# Designing a minibinder against a putative pre-16S rRNA nuclease

The target, a putative pre-16S rRNA nuclease: MRVLALDYGSARCGCAISDRSGTLATPLSAIERAPTRRGLAALARLVEAESAERVVVGLPLTLEGGEGEQAAQTREFAEALRRRVRVPVEFHDERLTTRQAERTGRESGSSADPDSIAAAHLLESYLAVQLGGGQG

The starting binder: QRPRRRLSDAELAYYRSRLDYYRRRLERGEYRGYEVDYVRRAIAALQAIVDNPGEDAAEFRRLYREFLLYLARQARQ

Predicted structure:
Amino acid sequence: MRVLALDYGSARCGCAISDRSGTLATPLSAIERAPTRRGLAALARLVEAESAERVVVGLPLTLEGGEGEQAAQTREFAEALRRRVRVPVEFHDERLTTRQAERTGRESGSSADPDSIAAAHLLESYLAVQLGGGQG
Amino acid sequence: QRPRRRLSDAELAYYRSRLDYYRRRLERGEYRGYEVDYVRRAIAALQAIVDNPGEDAAEFRRLYREFLLYLARQARQ
């Protein structure tokens, strides 16, 4: 199953796509100003271009599970995107740690698009849950 | 398929990040003895990807995918 993961931010939205098996995450180019009409249209085109069957949006909760302004903005963005795509749009809890450990990217020498790298980490975390909780 | 897919800078940075992640976990002893060989194979595949950015990475990406499937199966036990 091909899954598109979005690491939403007000200025930039990181993007990553899974392979057809739903196992390997690949970062894509980020989308600028994703909550605007142009940004949402670009994301809808990306869903079609990548043949995504599901969209997963990172939900930035606190460690205690509370929602702040970023979480509310993310939910509004996801609702707007749902109106433009024909596939499910789901949330994934960003507290599932892999993203935060990987944000110290200076140790890895990361210099590329950090938002799309973060989206790839989010996607890998999501896929690990799907595979580990799957029908196996 | 004749054309070989070149990895973007973002893809290479992601694989570098994963390589460093698994190396640190291995160094810290966070894998059981029976997992160590699988982790080392994944590290070797990731290392090959990041060291050869102009080369076809398809086989090494396949090996890394198999390792991710292995980890998912282990999480169920």

All structures and binding effects here are computer predictions, not measurements.

## Helix 1 and the surface around target E124

Q: Mutant 1 puts R5Y+R24D into the starting binder, our first reference. Is predicted binding tighter, looser or the same?

A: Looser. Binder R5, in a loop, only grazes target T26, and binder R24, in helix 1, grazes target E107. The mutant has no reliable pose, and such faint contacts do little to explain why.

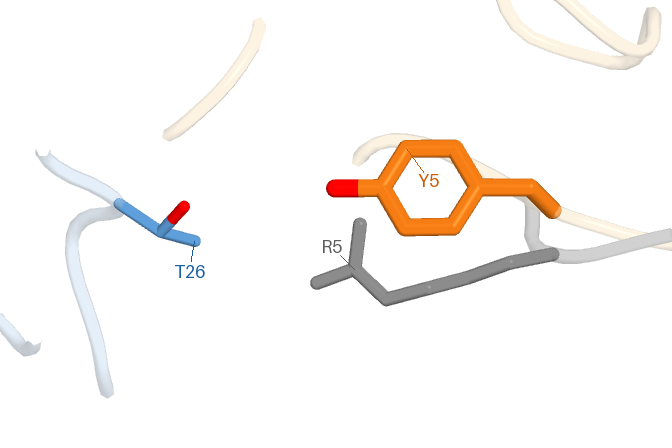
R5Y is overlaid on the reference pose near target T26, with the old side chain gray, the new one orange and target residues blue. Throughout, dashed lines are the polar contacts of just the one model drawn; the discussion ignores those that don't recur across predictions.

Q: Is Y14K+Y15F expected to increase affinity for the target?

A: No; a decrease is expected. In helix 1, binder Y14 lies against target P27, A120 and H121 and hydrogen-bonds to E124, while binder Y15 brushes target L24. The mutant cannot be placed confidently. Lysine may fill the ring's space poorly, though Y15F could also contribute.

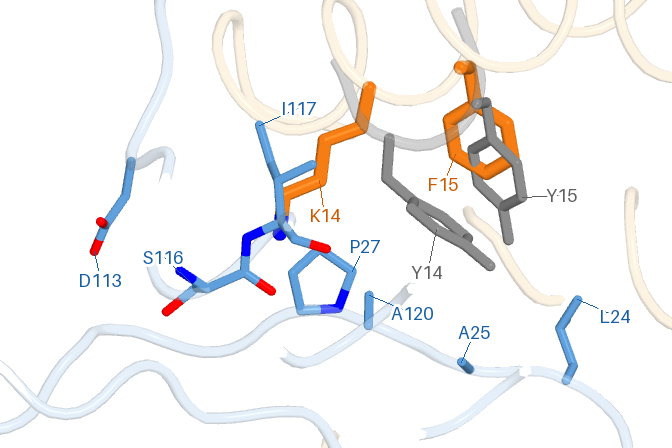
Y14K+Y15F is overlaid on the reference pose near target L24, P27 and A120.

Q: How does E11V+R18F+R61M alter the modelled interaction?

A: It is diminished, and the pose becomes uncertain. In the reference, binder E11 rests on target T26 and P27, and binder R61, in helix 3, on target L24. Binder R18 hydrogen-bonds to target H121 and forms a salt bridge with E124. Phenylalanine can do neither, which is one plausible cause.

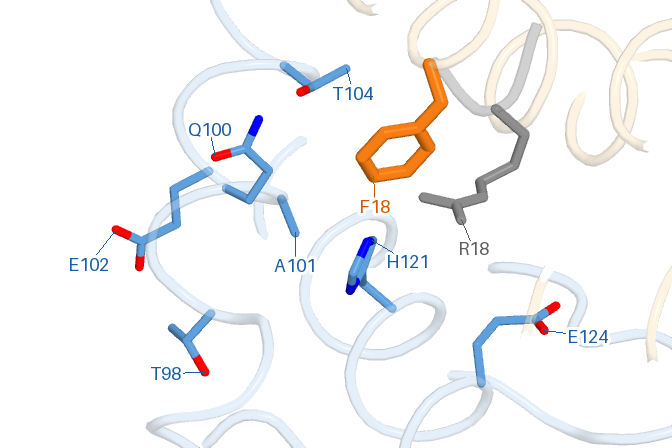
R18F is shown with target T98, H121 and E124.

Q: What is the predicted verdict on Y14F+L68K+R73E: tighter, looser or the same?

A: Tighter, so this becomes the reference. Binder F14 gives up the hydrogen bond to target E124 but keeps P27, A120 and H121 and adds A25. In helix 3, L68 leaned on target T23, whereas K68 forms a salt bridge with E124. Position 73 has no lasting contact either way, and binder R61 eases off target L24. Lysine may replace the lost hydroxyl as a partner for the acid, but no mutation is tested alone.

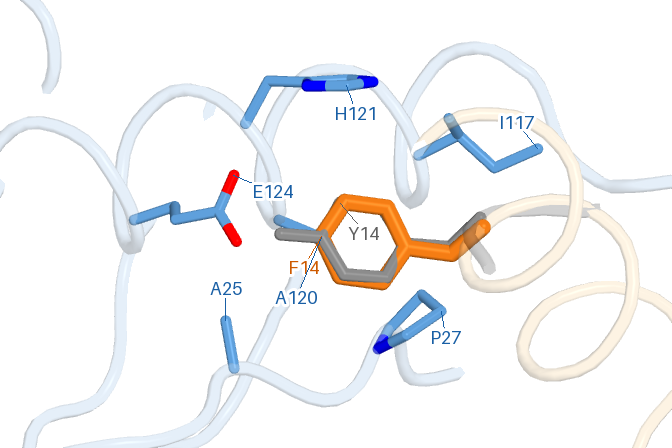
Y14F is shown with target A25, P27, A120, H121 and E124.

Q: Should we expect A13E to raise affinity?

A: No; a large decrease is expected. Binder A13, in helix 1, just reaches target A112 and I117. Glutamate brings length and charge, and here leaves no dependable pose. The contacts do not reveal why.

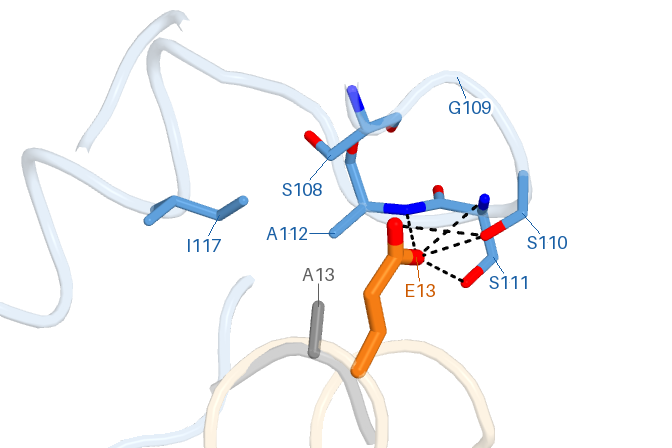
A13E is shown with target S111, A112 and I117.

## Helix 3 and the target loop around L24

Q: What does V39I+R61K do to the predicted interaction?

A: It is greatly diminished. Binder V39, in helix 2, has no steady contact with the target, and binder R61 now only skims target L24 and T26. With no trustworthy pose, either mutation could be responsible.

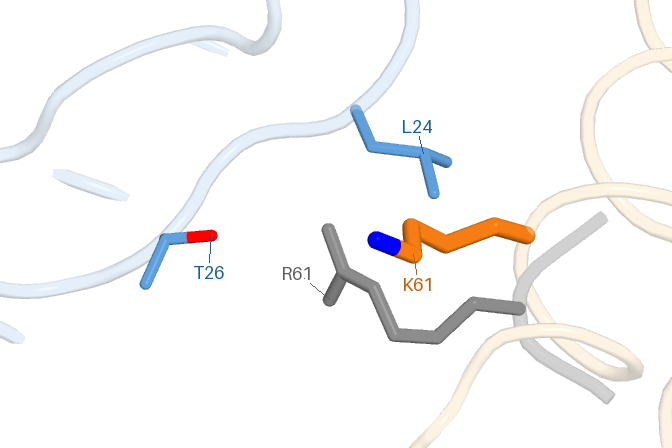
R61K is overlaid on the reference pose near target L24 and T26.

Q: And R61K alone: is modelled binding tighter, looser or the same?

A: Much looser, again without a settled pose, so V39I is not needed for the loss. Lysine keeps the positive charge but lacks arginine's flat guanidinium group. That shape may matter, although the light contact with target L24 and T26 hardly accounts for so large an effect.

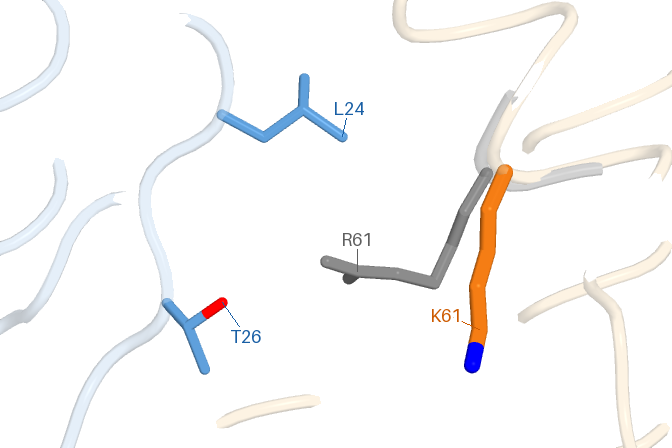
The single mutation R61K is overlaid on the reference pose beside target L24 and T26.

Q: Is A13E+E55N+R61K expected to improve affinity?

A: No; a steep drop is expected, and the pose is unresolved. A13E and R61K are each unfavorable on this reference. Changing binder E55, a loop residue with no regular target contact, does not rescue them.

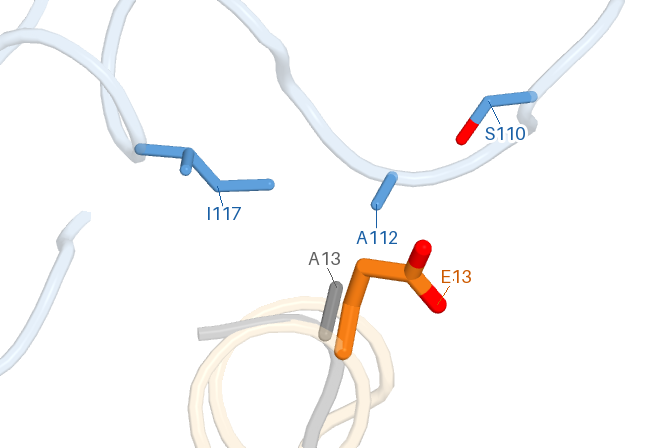
A13E is overlaid on the reference pose near target S110, A112 and I117.

Q: How does R18Q+R65L+L69P change the computed interaction?

A: It is sharply diminished, with no convincing placement. Binder R18 and R65 form salt bridges with target E124 and D19 respectively, and both replacements are neutral. Binder L69 sits against target T23 and L131, and proline there may also distort helix 3. Any of these could contribute.

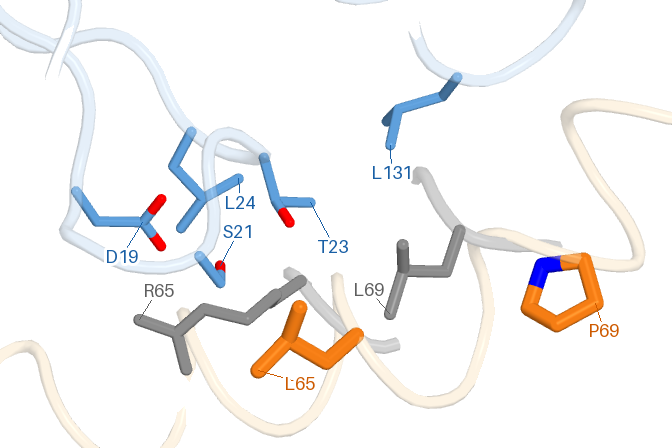
R65L+L69P is overlaid on the reference pose near target D19, T23 and L131.

## The middle of helix 1 and target H121

Q: Does S17E+R61K make predicted binding tighter, looser or the same?

A: Much looser. Binder S17 hydrogen-bonds to target H121 in the reference, while the mutant has no clear pose. Because R61K is costly by itself, this pair says little about S17E.

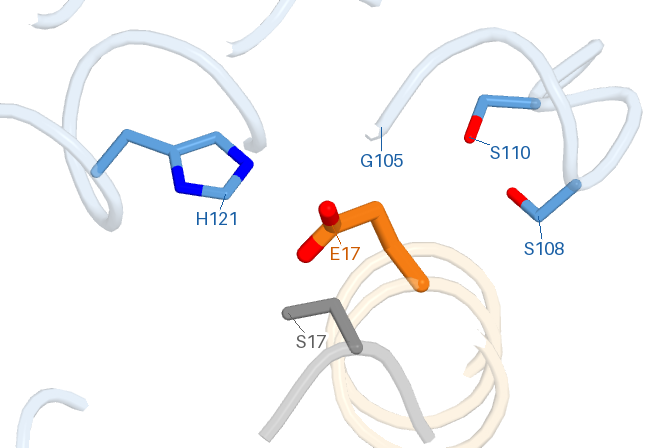
S17E is shown with target G105, S108, S110 and H121.

Q: Is S17E alone expected to increase affinity?

A: No; a large decrease is expected, and the pose remains doubtful. Serine's small hydroxyl reaches target H121 from close to the helix. A longer side chain may be unable to reproduce that fit.

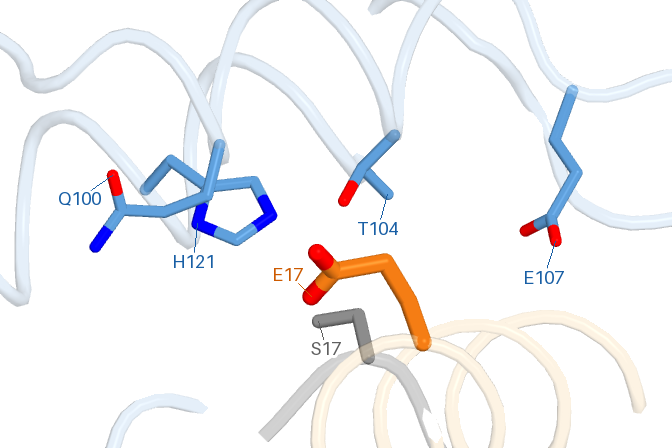
S17E is shown with target Q100, T104, E107 and H121.

Q: What effect does F14W have on the modelled interaction?

A: It is diminished. Binder F14 nestles among target A25, P27, A120 and H121. Tryptophan is also aromatic but yields no reliable pose, suggesting that its double ring is too bulky for this site.

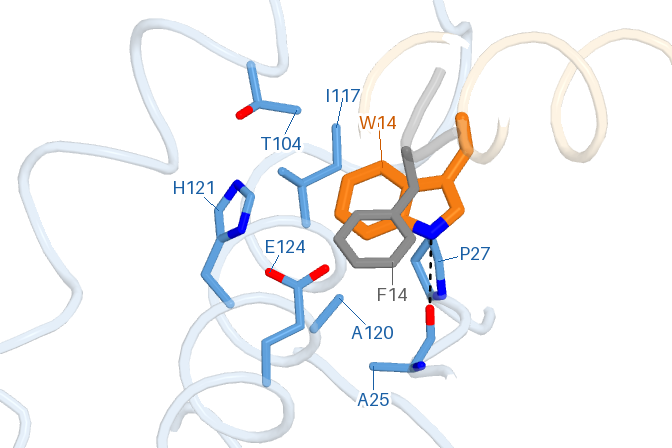
F14W is shown with target A25, P27, A120 and H121.

## Helix 3 and a binder loop

Q: What is the predicted verdict on R61F: tighter, looser or the same?

A: Much looser, with the placement uncertain. A ring might seem a good partner for target L24, which binder R61 brushes along with T26. Yet neither charge alone, as in lysine, nor a flat hydrophobic group appears to replace arginine.

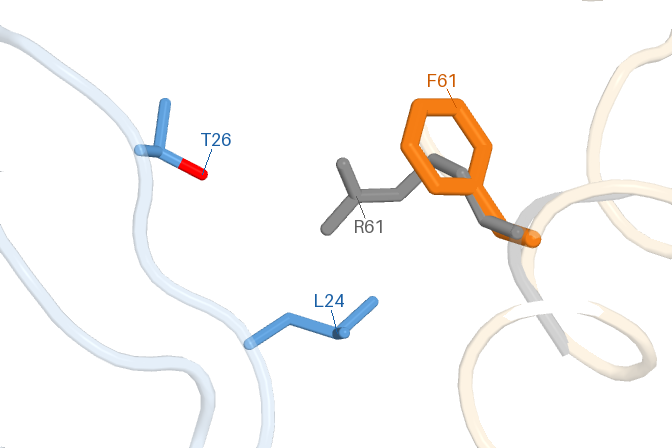
R61F is overlaid on the reference pose near target L24 and T26.

Q: Would R65E+A72L+R76A be expected to raise affinity?

A: No; a large decrease is expected, and no firm pose emerges. R65E puts an acid where the binder paired with target D19, probably causing repulsion. A72L adds bulk against target L131, and R76A shortens the side chain resting on target G132. Their effects cannot be separated.

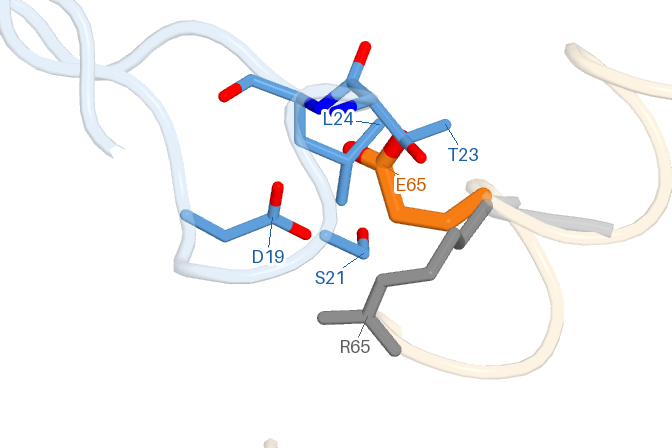
R65E is overlaid on the reference pose near target D19, S21, T23 and L24.

Q: How does E35D+Q74R alter the predicted interaction?

A: It is greatly enhanced, and this becomes the reference. Neither position 35, in a loop, nor 74, in helix 3, holds a steady target contact before or after. Elsewhere, binder Y15 gains a hydrogen bond to the backbone of target A25, binder R61 settles back on target L24, and binder F14 leaves target P27. The effect may be indirect, through the binder's shape or charge, but local contacts do not explain it.

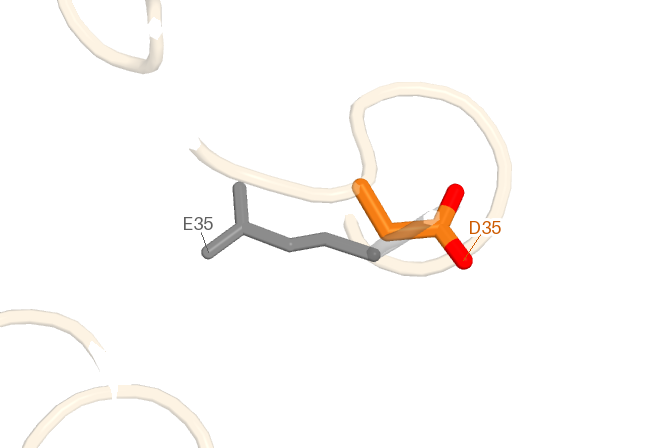
E35D is shown with no target residue close enough to draw.

## The margins of the interface

Q: With D9I+Y22W+R76G, is modelled binding tighter, looser or the same?

A: Looser. In helix 1, I9 rests on target A112, which D9 only grazed, and W22 trades a hydrogen bond with target E124 for packing and a backbone hydrogen bond at G136. G76 loses the hydrogen bond to the backbone of target L131 and most contact with G132. Binder K68 gains a hydrogen bond to the backbone of target T23. The losses apparently outweigh the gains.

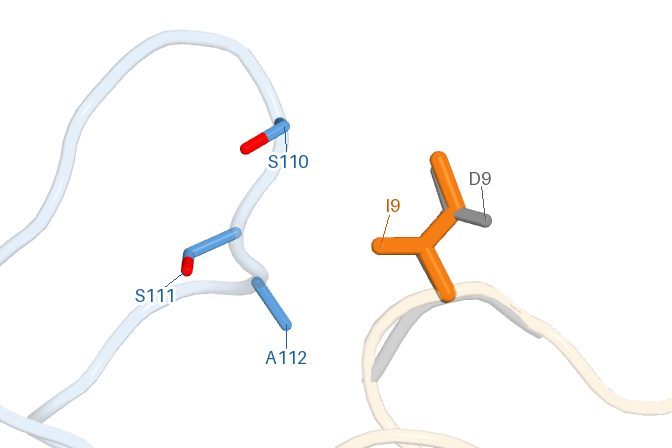
D9I is shown with target S110, S111 and A112.

Q: Is F14Y+S17L expected to increase affinity?

A: No; a decrease is expected. Binder Y14 moves from target A25 and E124 toward P27 and I117, hydrogen-bonding to the backbone of A120. Binder S17 now only brushes target H121, and L17 instead grazes G105, E107 and I117. Binder K68 and L71 gain contacts with target T23 and G136 respectively. Helix 1 may sit less well, but either mutation could be the cause.

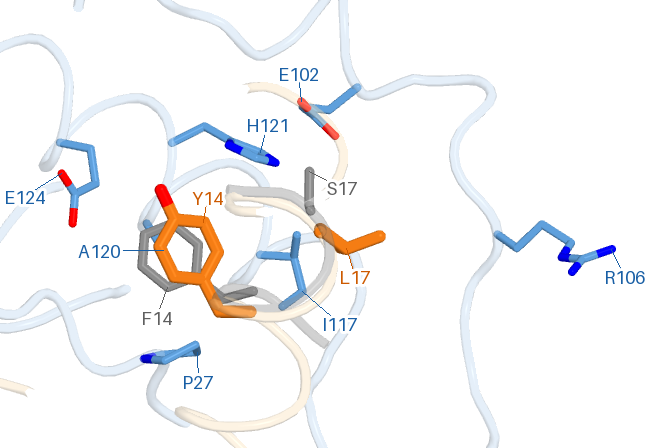
F14Y+S17L is shown with target P27, I117, A120, H121 and E124.

Q: What does R25L+R61E do to the computed interaction?

A: It is diminished. Binder R25, in helix 1, hydrogen-bonds to the backbone of target G136, while L25 makes no lasting contact. Binder E61 only skims target L24, where arginine lay against it. Both losses may count.

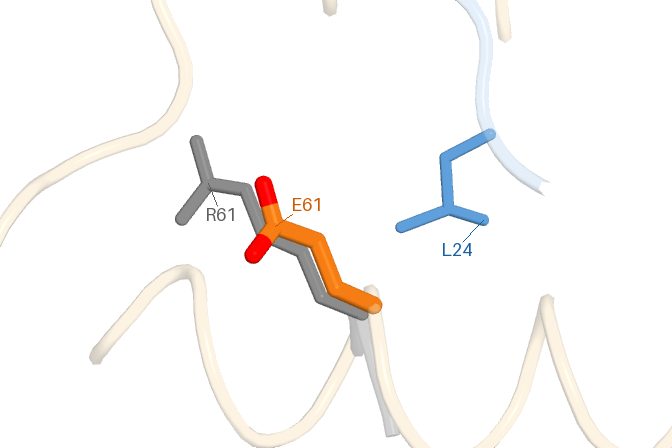
R61E is shown with target L24.

Q: On the current reference, does A13E make predicted binding tighter, looser or the same?

A: Tighter, and it is kept. Binder A13 rested on target I117. E13 keeps that contact, lies against S111, and hydrogen-bonds to S111 and the backbone of A112, while binder R65 loses its packing on target L24. The same mutation was strongly unfavorable before E35D+Q74R, so that pair may position helix 1 where glutamate can find these partners.

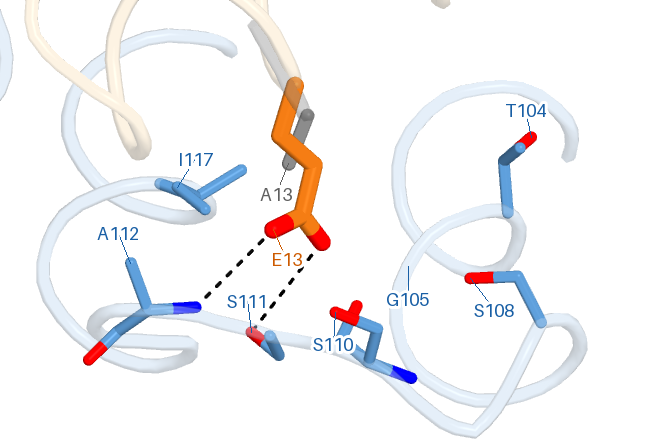
A13E is shown with target S110, S111, A112 and I117.

## What this target wants from a binder

The best design carries A13E+Y14F+E35D+L68K+R73E+Q74R. It has a confidently modelled interface and is predicted to bind far better than the start.

Its sequence: QRPRRRLSDAELEFYRSRLDYYRRRLERGEYRGYDVDYVRRAIAALQAIVDNPGEDAAEFRRLYREFKLYLAERARQ

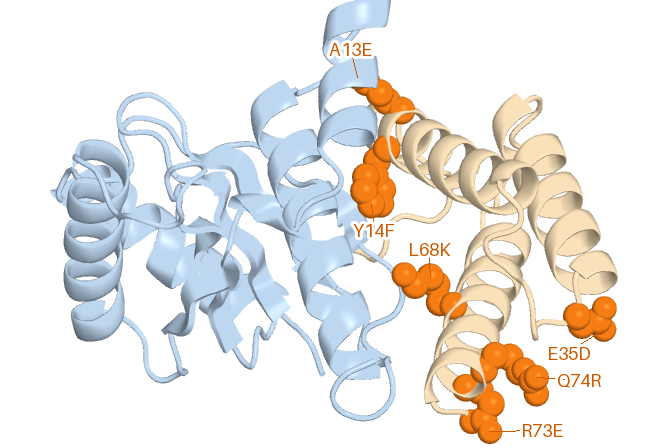
The final complex shows the target in pale blue and the binder in pale orange, with side chains that differ from the start as orange spheres.

The predictions favor surrounding target E124 with complementary binder side chains: R18 and K68 for salt bridges, Y22 and Y64 for hydrogen bonds. Along helix 1, they favor phenylalanine at 14 against target A25, A120 and H121, a small serine at 17, and Y15 reaching the backbone of target A25. Glutamate at 13 suits the target's S111 loop, but only with D35 and R74 present.

Along helix 3, the favored design keeps R61 on target L24, R65 paired with D19, L69 on T23, A72 on L131, and R76 bonded to the backbone of L131. Several of these preferences rest only on combined mutations.

The predictions argue against tryptophan at 14, glutamate at 17, and lysine or phenylalanine at 61. Less directly, they argue against removing the positive charges facing target D19 and E124, or putting proline in helix 3.